Recognition of GSK3B-interacting protein by a helical minibinder

The target was GSK3B-interacting protein: METDYNPMELSNMSGFEESSELNGFEGTEVKDMRLEAEAVVNDVLFAVKNMFVSKSLRCADDVAYINVETKERNRYCLELTEAGLRVVGHAFDQVEEHVQMPYHETVYSLLDTLSPAYREAFGNALLQRLEALKRDGQS

The starting binder was: SEERRQRKELRRIIKELRELKKAVKNGDEAAKGKLAATVDEGVVFRQTISADVRGEFLSALIAIN

All structures here were predicted, and every judgment about binding was computed from them rather than measured.

Round 1. The binder received valine in place of Leu17, leucine in place of Lys32, glycine in place of Ala51 and aspartate in place of Arg54. It came out far behind the start in the prediction, with no reliable placement on the target. In the third helix, Arg54 had formed a salt bridge with target Asp112, while Ala51 rested against target Tyr108 and Asp112. Aspartate could have repelled that acid, and glycine could have loosened the helix.

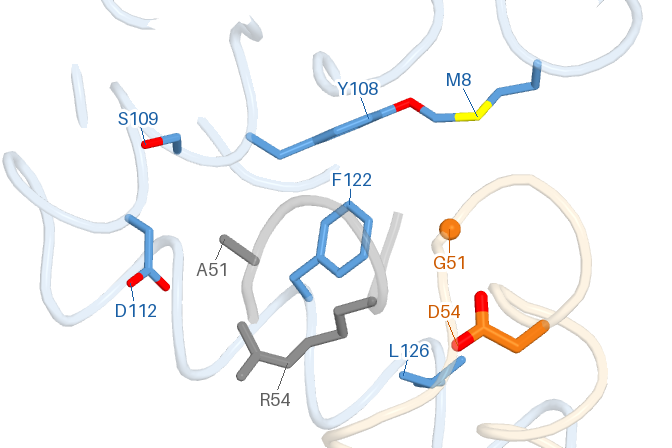
Asp54 and Gly51 overlaid on the earlier pose near target Tyr108, Asp112 and Phe122, with old side chains gray, new ones orange and target residues blue. Here and below, any dashes link polar atoms that lie close in one sampled model; the discussion ignores those that don't recur across predictions.

Round 2. Alanine in place of Val39, leucine in place of Arg54, histidine in place of Phe57 and arginine in place of Ser59 left the binder far behind the start. Positions 39 and 57 both lost their hold on target Leu130, the bridge to target Asp112 disappeared, and the binder shifted. Arg59 paired with target Asp43, apparently too little to offset the lost hydrophobic packing.

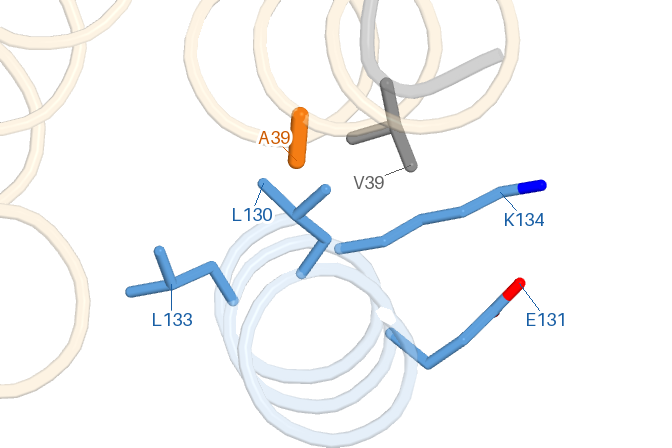
Alanine in place of Val39, beside target Leu130, Leu133 and Lys134.

Round 3. With glutamate in place of Ala36, leucine in place of Asp52, alanine in place of Leu58 and aspartate in place of Ile62, the design came out far behind the start. Leu58 had reached target Phe46, Phe122, Leu126 and Arg129, of which alanine kept only Phe122. Position 52 also lost its hydrogen bond to target Thr106. These losses probably outweighed the new salt bridges, including one from Asp62 to target Arg129.

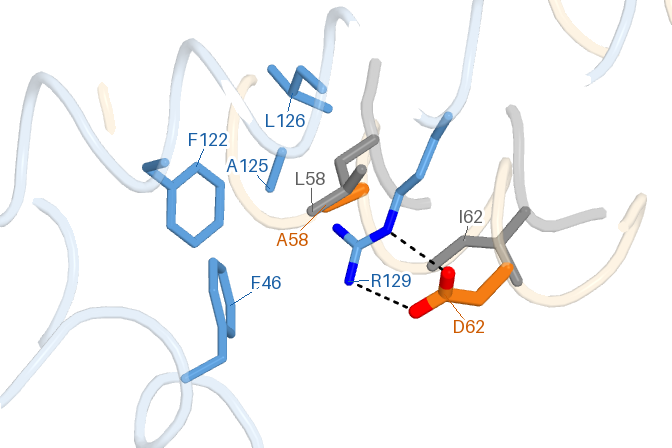
The new Ala58 and Asp62, with target Phe46, Phe122, Leu126 and Arg129.

Round 4. This variant carried arginine in place of Gly42, glutamate in place of Arg46, aspartate in place of Ala51 and tyrosine in place of Phe57. The prediction put it far behind the start. The binder adopted a different pose, in which none of the four kept steady contact. An acid at 51 would have faced target Asp112, which may have disfavored the original arrangement.

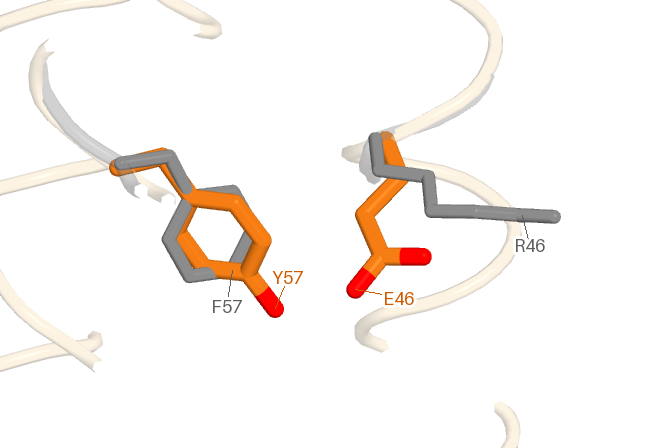
The mutations to Glu46 and Tyr57, with the old binder overlaid on the new pose and no target residue near enough to draw.

Round 5. Isoleucine in place of both Val24 and Val43, glutamine in place of Arg54 and tyrosine in place of Phe57 came out ahead of the start in the prediction. Ile24 still met target Gly137, Ile43 target Leu127 and Leu130, and Tyr57 target Leu126 and Leu130. Gln54 gave up the salt bridge but stayed against target Phe122 and Leu126. The contacts did not explain the gain, although slightly larger side chains may have fitted the leucines more closely. All four mutations were carried forward.

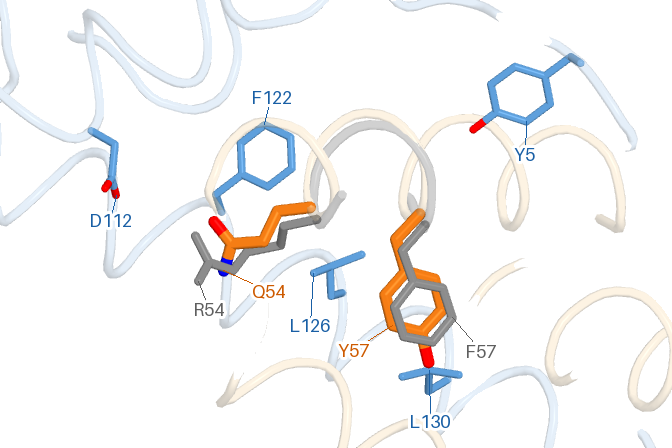
The new Gln54 and Tyr57, with target Asp112, Phe122, Leu126 and Leu130.

Round 6. Lysine in place of Ala36, tyrosine in place of Arg46, glycine in place of Leu58 and alanine in place of Ser59 fell far behind the best design so far. No dependable pose emerged. Glycine removed the side chain that had covered target Phe46, Phe122 and Leu126, and may have weakened the third helix. Lysine also brought positive charge to a position facing target Lys134.

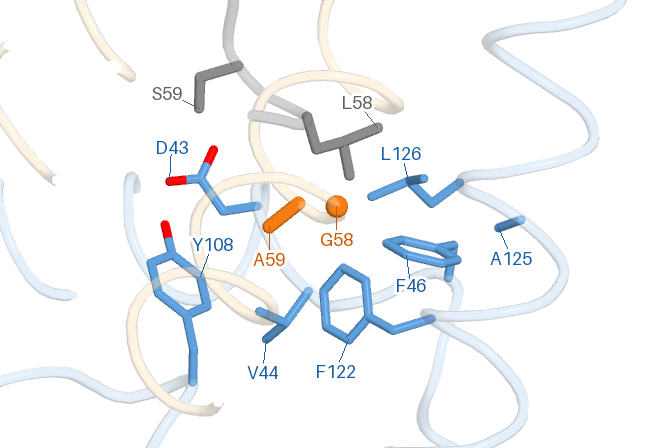
The mutations to Gly58 and Ala59, near target Asp43, Phe46 and Phe122.

Round 7. The mutations were valine in place of Gly42, phenylalanine in place of Gly55, glutamate in place of Leu58 and isoleucine in place of Ala60. Together they came out far behind, and the binder's placement became uncertain. Burying glutamate among the target's phenylalanines was probably costly. Gly55 had only grazed target Tyr108 and Phe122, but there may have been no room for a ring.

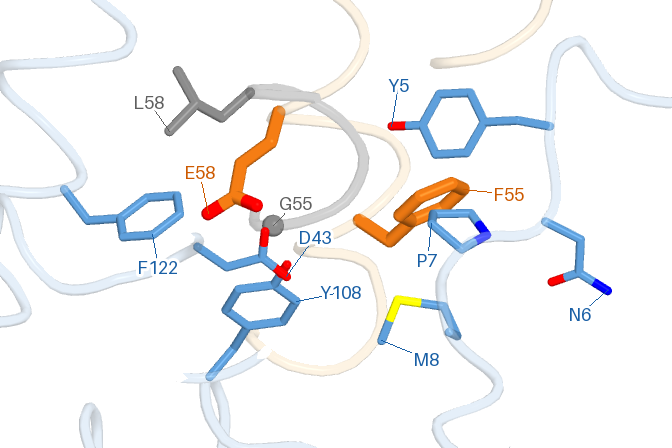
Glu58 and Phe55 overlaid on the earlier pose, near target Asp43, Tyr108 and Phe122.

Round 8. A design with lysine in place of Leu17, glycine in place of Asp40, asparagine in place of Asp52 and valine in place of Ser59 finished far behind in the prediction, without a convincing pose. It lacked both the leucine that had met target Leu133 and the acid that had paired with target Lys134. Asparagine could in principle have kept the hydrogen bond to target Thr106, so its role was unclear.

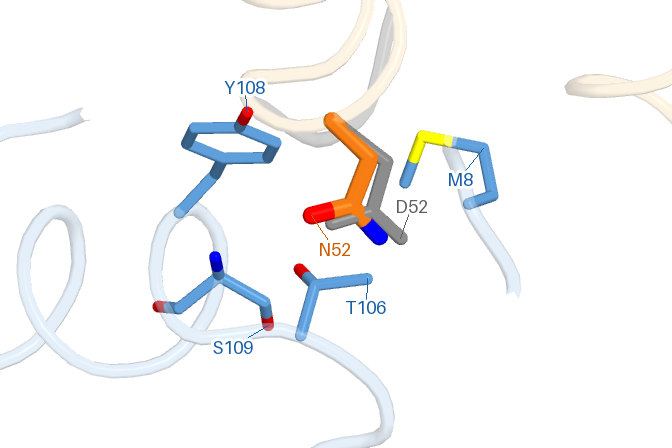
Asparagine in place of Asp52, overlaid on the earlier pose near target Thr106, Tyr108 and Ser109.

Round 9. Isoleucine in place of Arg46, valine in place of Ala51, histidine in place of Tyr57 and phenylalanine in place of Leu61 came out far behind. The complex could not be modelled with confidence. Histidine was probably too polar for target Leu126 and Leu130, while the extra bulk at 51 and 61 may have crowded existing contacts.

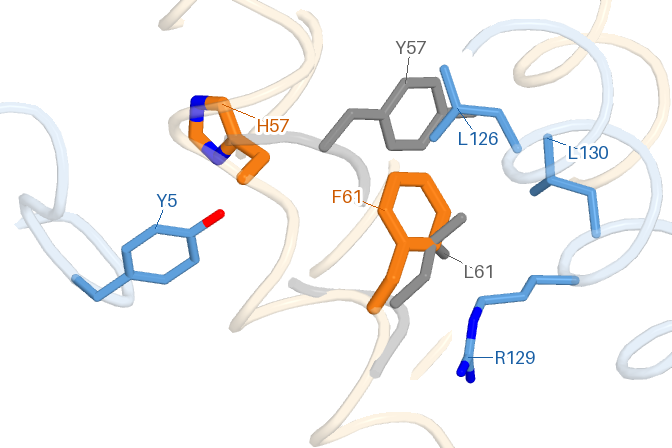
Phe61 and His57 overlaid on the earlier pose, beside target Leu126, Arg129 and Leu130.

Round 10. The binder took leucine in place of Ile14, proline in place of Ala36, methionine in place of Tyr57 and arginine in place of Leu61. It landed far behind, with no settled position on the target. Proline may have distorted the second helix, and arginine put a positive charge where Leu61 had lain against target Arg129 and Leu130.

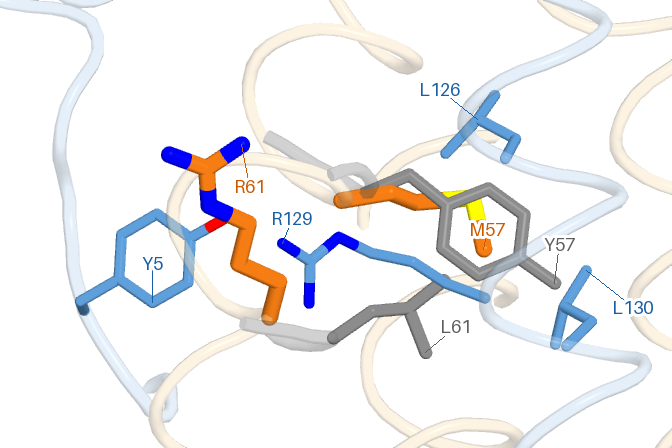
Met57 and Arg61 overlaid on the earlier pose, beside target Leu126, Arg129 and Leu130.

Round 11. With asparagine in place of Arg7, serine in place of Leu17, tryptophan in place of Gln54 and lysine in place of Glu56, the design came out far behind, its pose unresolved. Positions 7 and 56 had made no lasting target contact. Likelier causes were a small polar serine facing target Leu133 and a bulky indole beside target Phe122 and Leu126.

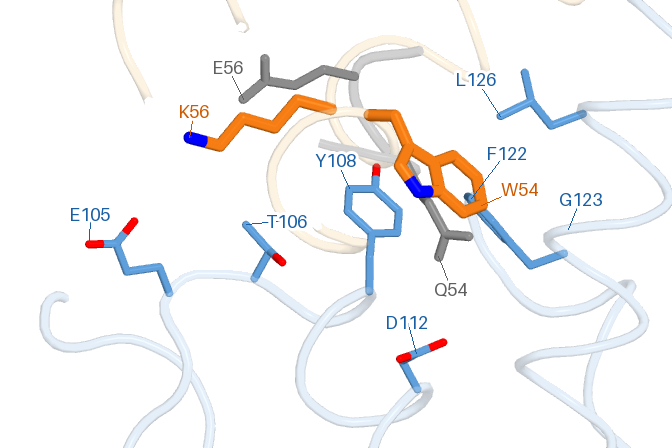
The new Trp54 and Lys56, with target Glu105, Asp112, Phe122 and Leu126.

Round 12. Valine in place of Ala36, methionine in place of both Arg46 and Tyr57, and arginine in place of Gln54 came out ahead of the best design so far. Val36 reached target Gly137 as well as Lys134. Met46 exchanged a hydrogen bond to the backbone of target Gly123 for packing there, and stayed on target Leu126 and Leu127. Positions 54 and 57 kept their partners. Binder Ile24 lost its contact, but Leu35 met target Asp136, and Lys32 traded a hydrogen bond with target Gln138 for one with Ser139. Broader packing by the second helix may have helped, though no mutation was tested alone. All four were carried forward.

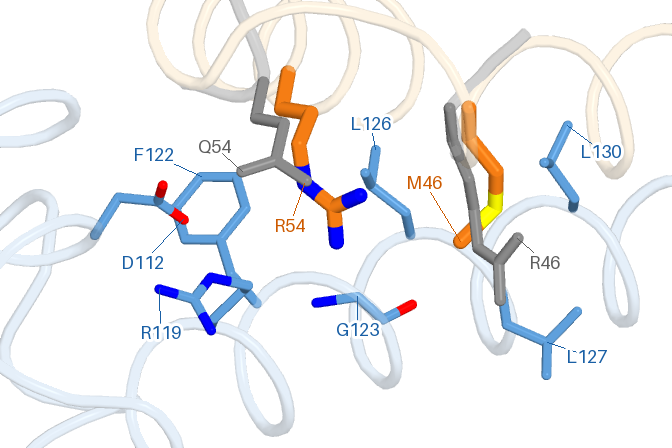
The new Met46 and Arg54, with target Phe122, Gly123, Leu126 and Leu127.

Round 13. Tyrosine in place of both Val39 and Asp52, glutamine in place of Ala60 and histidine in place of Asn65 put the variant far behind the best design so far. No trustworthy pose was found. Val39 had nestled among target Leu130, Leu133 and Lys134, probably too tight a space for tyrosine. The aspartate that had hydrogen-bonded to target Thr106 was also gone.

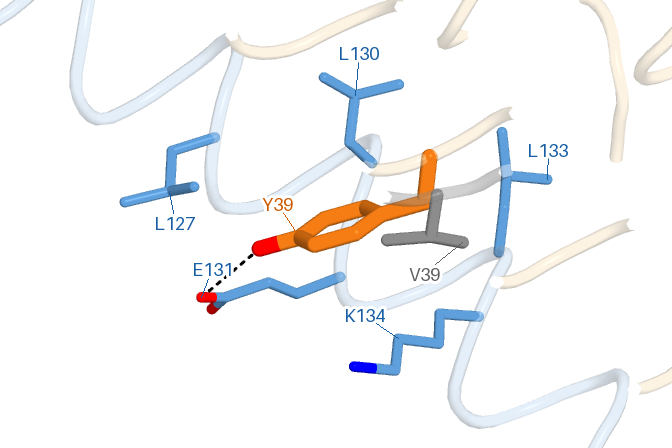
Tyrosine in place of Val39, among target Leu130, Leu133 and Lys134.

Round 14. This round combined phenylalanine in place of Leu17, glutamate in place of Lys32, tyrosine in place of Asp40 and glutamine in place of Arg54, and came out far behind. Phe17 gained packing on target Leu130 and Leu133, and Gln54 kept arginine's partners. The likelier trouble lay in the second helix, which lost its salt bridge to target Lys134, its hydrogen bond to target Ser139 and some nearby packing.

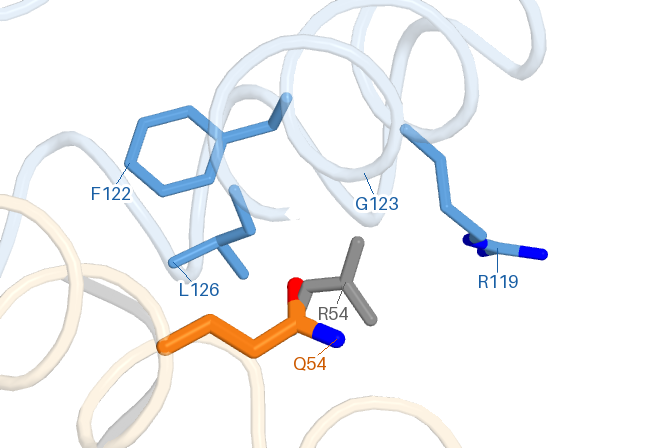
Glutamine in place of Arg54, beside target Arg119, Phe122 and Leu126.

Round 15. Lysine in place of Arg12, glutamate in place of Val36, threonine in place of Ile43 and arginine in place of Met46 ended far behind in the prediction. The smaller, polar Thr43 only brushed target Leu127 and Leu130, Arg46 retained just target Leu126, and Glu36 lost target Gly137. Arg54 regained its bridge to target Asp112, which apparently could not compensate for the thinner nonpolar contact.

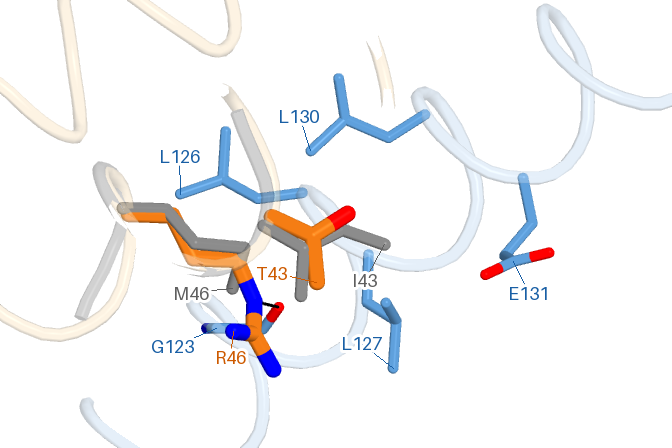
The new Arg46 and Thr43, with target Gly123, Leu126, Leu127 and Leu130.

Round 16. Given serine in place of Val36, tryptophan in place of Arg54, valine in place of Leu61 and tyrosine in place of Ala63, the binder came out far behind. Trp54 lay against target Arg119, Phe122 and Gly123 but left Leu126, while Val61 kept leucine's partners. Binder Ala51 lost target Tyr108, and the second helix lost packing on target Asp136 and Gly137, suggesting a poorer fit at both ends of the interface.

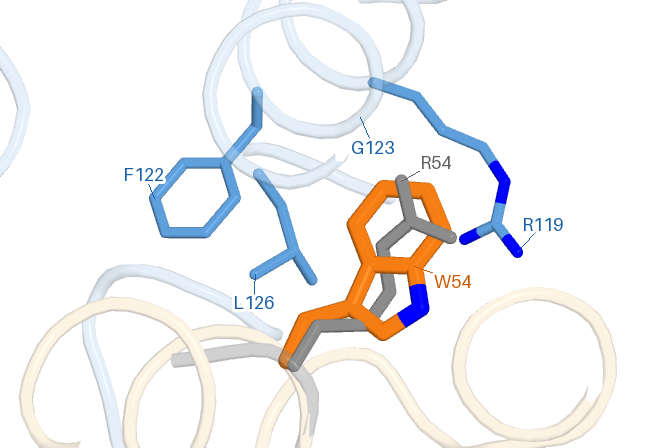
Tryptophan in place of Arg54, beside target Arg119, Phe122, Gly123 and Leu126.

The best design overall came from round 12 and stood far ahead of the start in the prediction. It differed from the start by Ile24, Val36, Ile43, Met46 and Met57: SEERRQRKELRRIIKELRELKKAIKNGDEAAKGKLVATVDEGIVFMQTISADVRGEMLSALIAIN

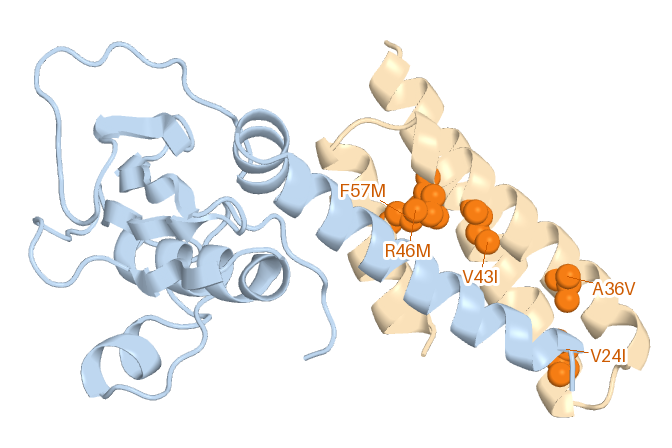
The final complex, with the target pale blue, the binder pale orange and the side chains changed from the start as orange spheres.

The predictions favored a binder that covered the target's hydrophobic helix face, from Phe122 through Leu126, Leu127 and Leu130 to Leu133, with moderately sized nonpolar side chains. Binder Val36, Val39, Ile43 and Met46 supplied these from the second helix, and Met57, Leu58 and Leu61 from the third, with a small Ala51 against target Tyr108. Position 57 also accepted phenylalanine or tyrosine. Position 54 accepted arginine or glutamine, whose slender stems seemed to matter more than a bridge to target Asp112. At the edges, the favored polar links joined binder Asp40 to target Lys134, binder Asp52 to target Thr106, and binder Lys32 to the backbone of target Ser139.

Because mutations always came in groups, the cautions remained inferences. The predictions disfavored designs that shortened or charged binder Leu58, put polar residues at 36 or 43 or histidine at 57, set large rings at 39 or 54, or introduced glycine or proline into the contacting helices. Designs that placed like charges opposite target Asp112, Arg129 or Lys134 also fell behind, and added salt bridges did not rescue those that had given up hydrophobic packing.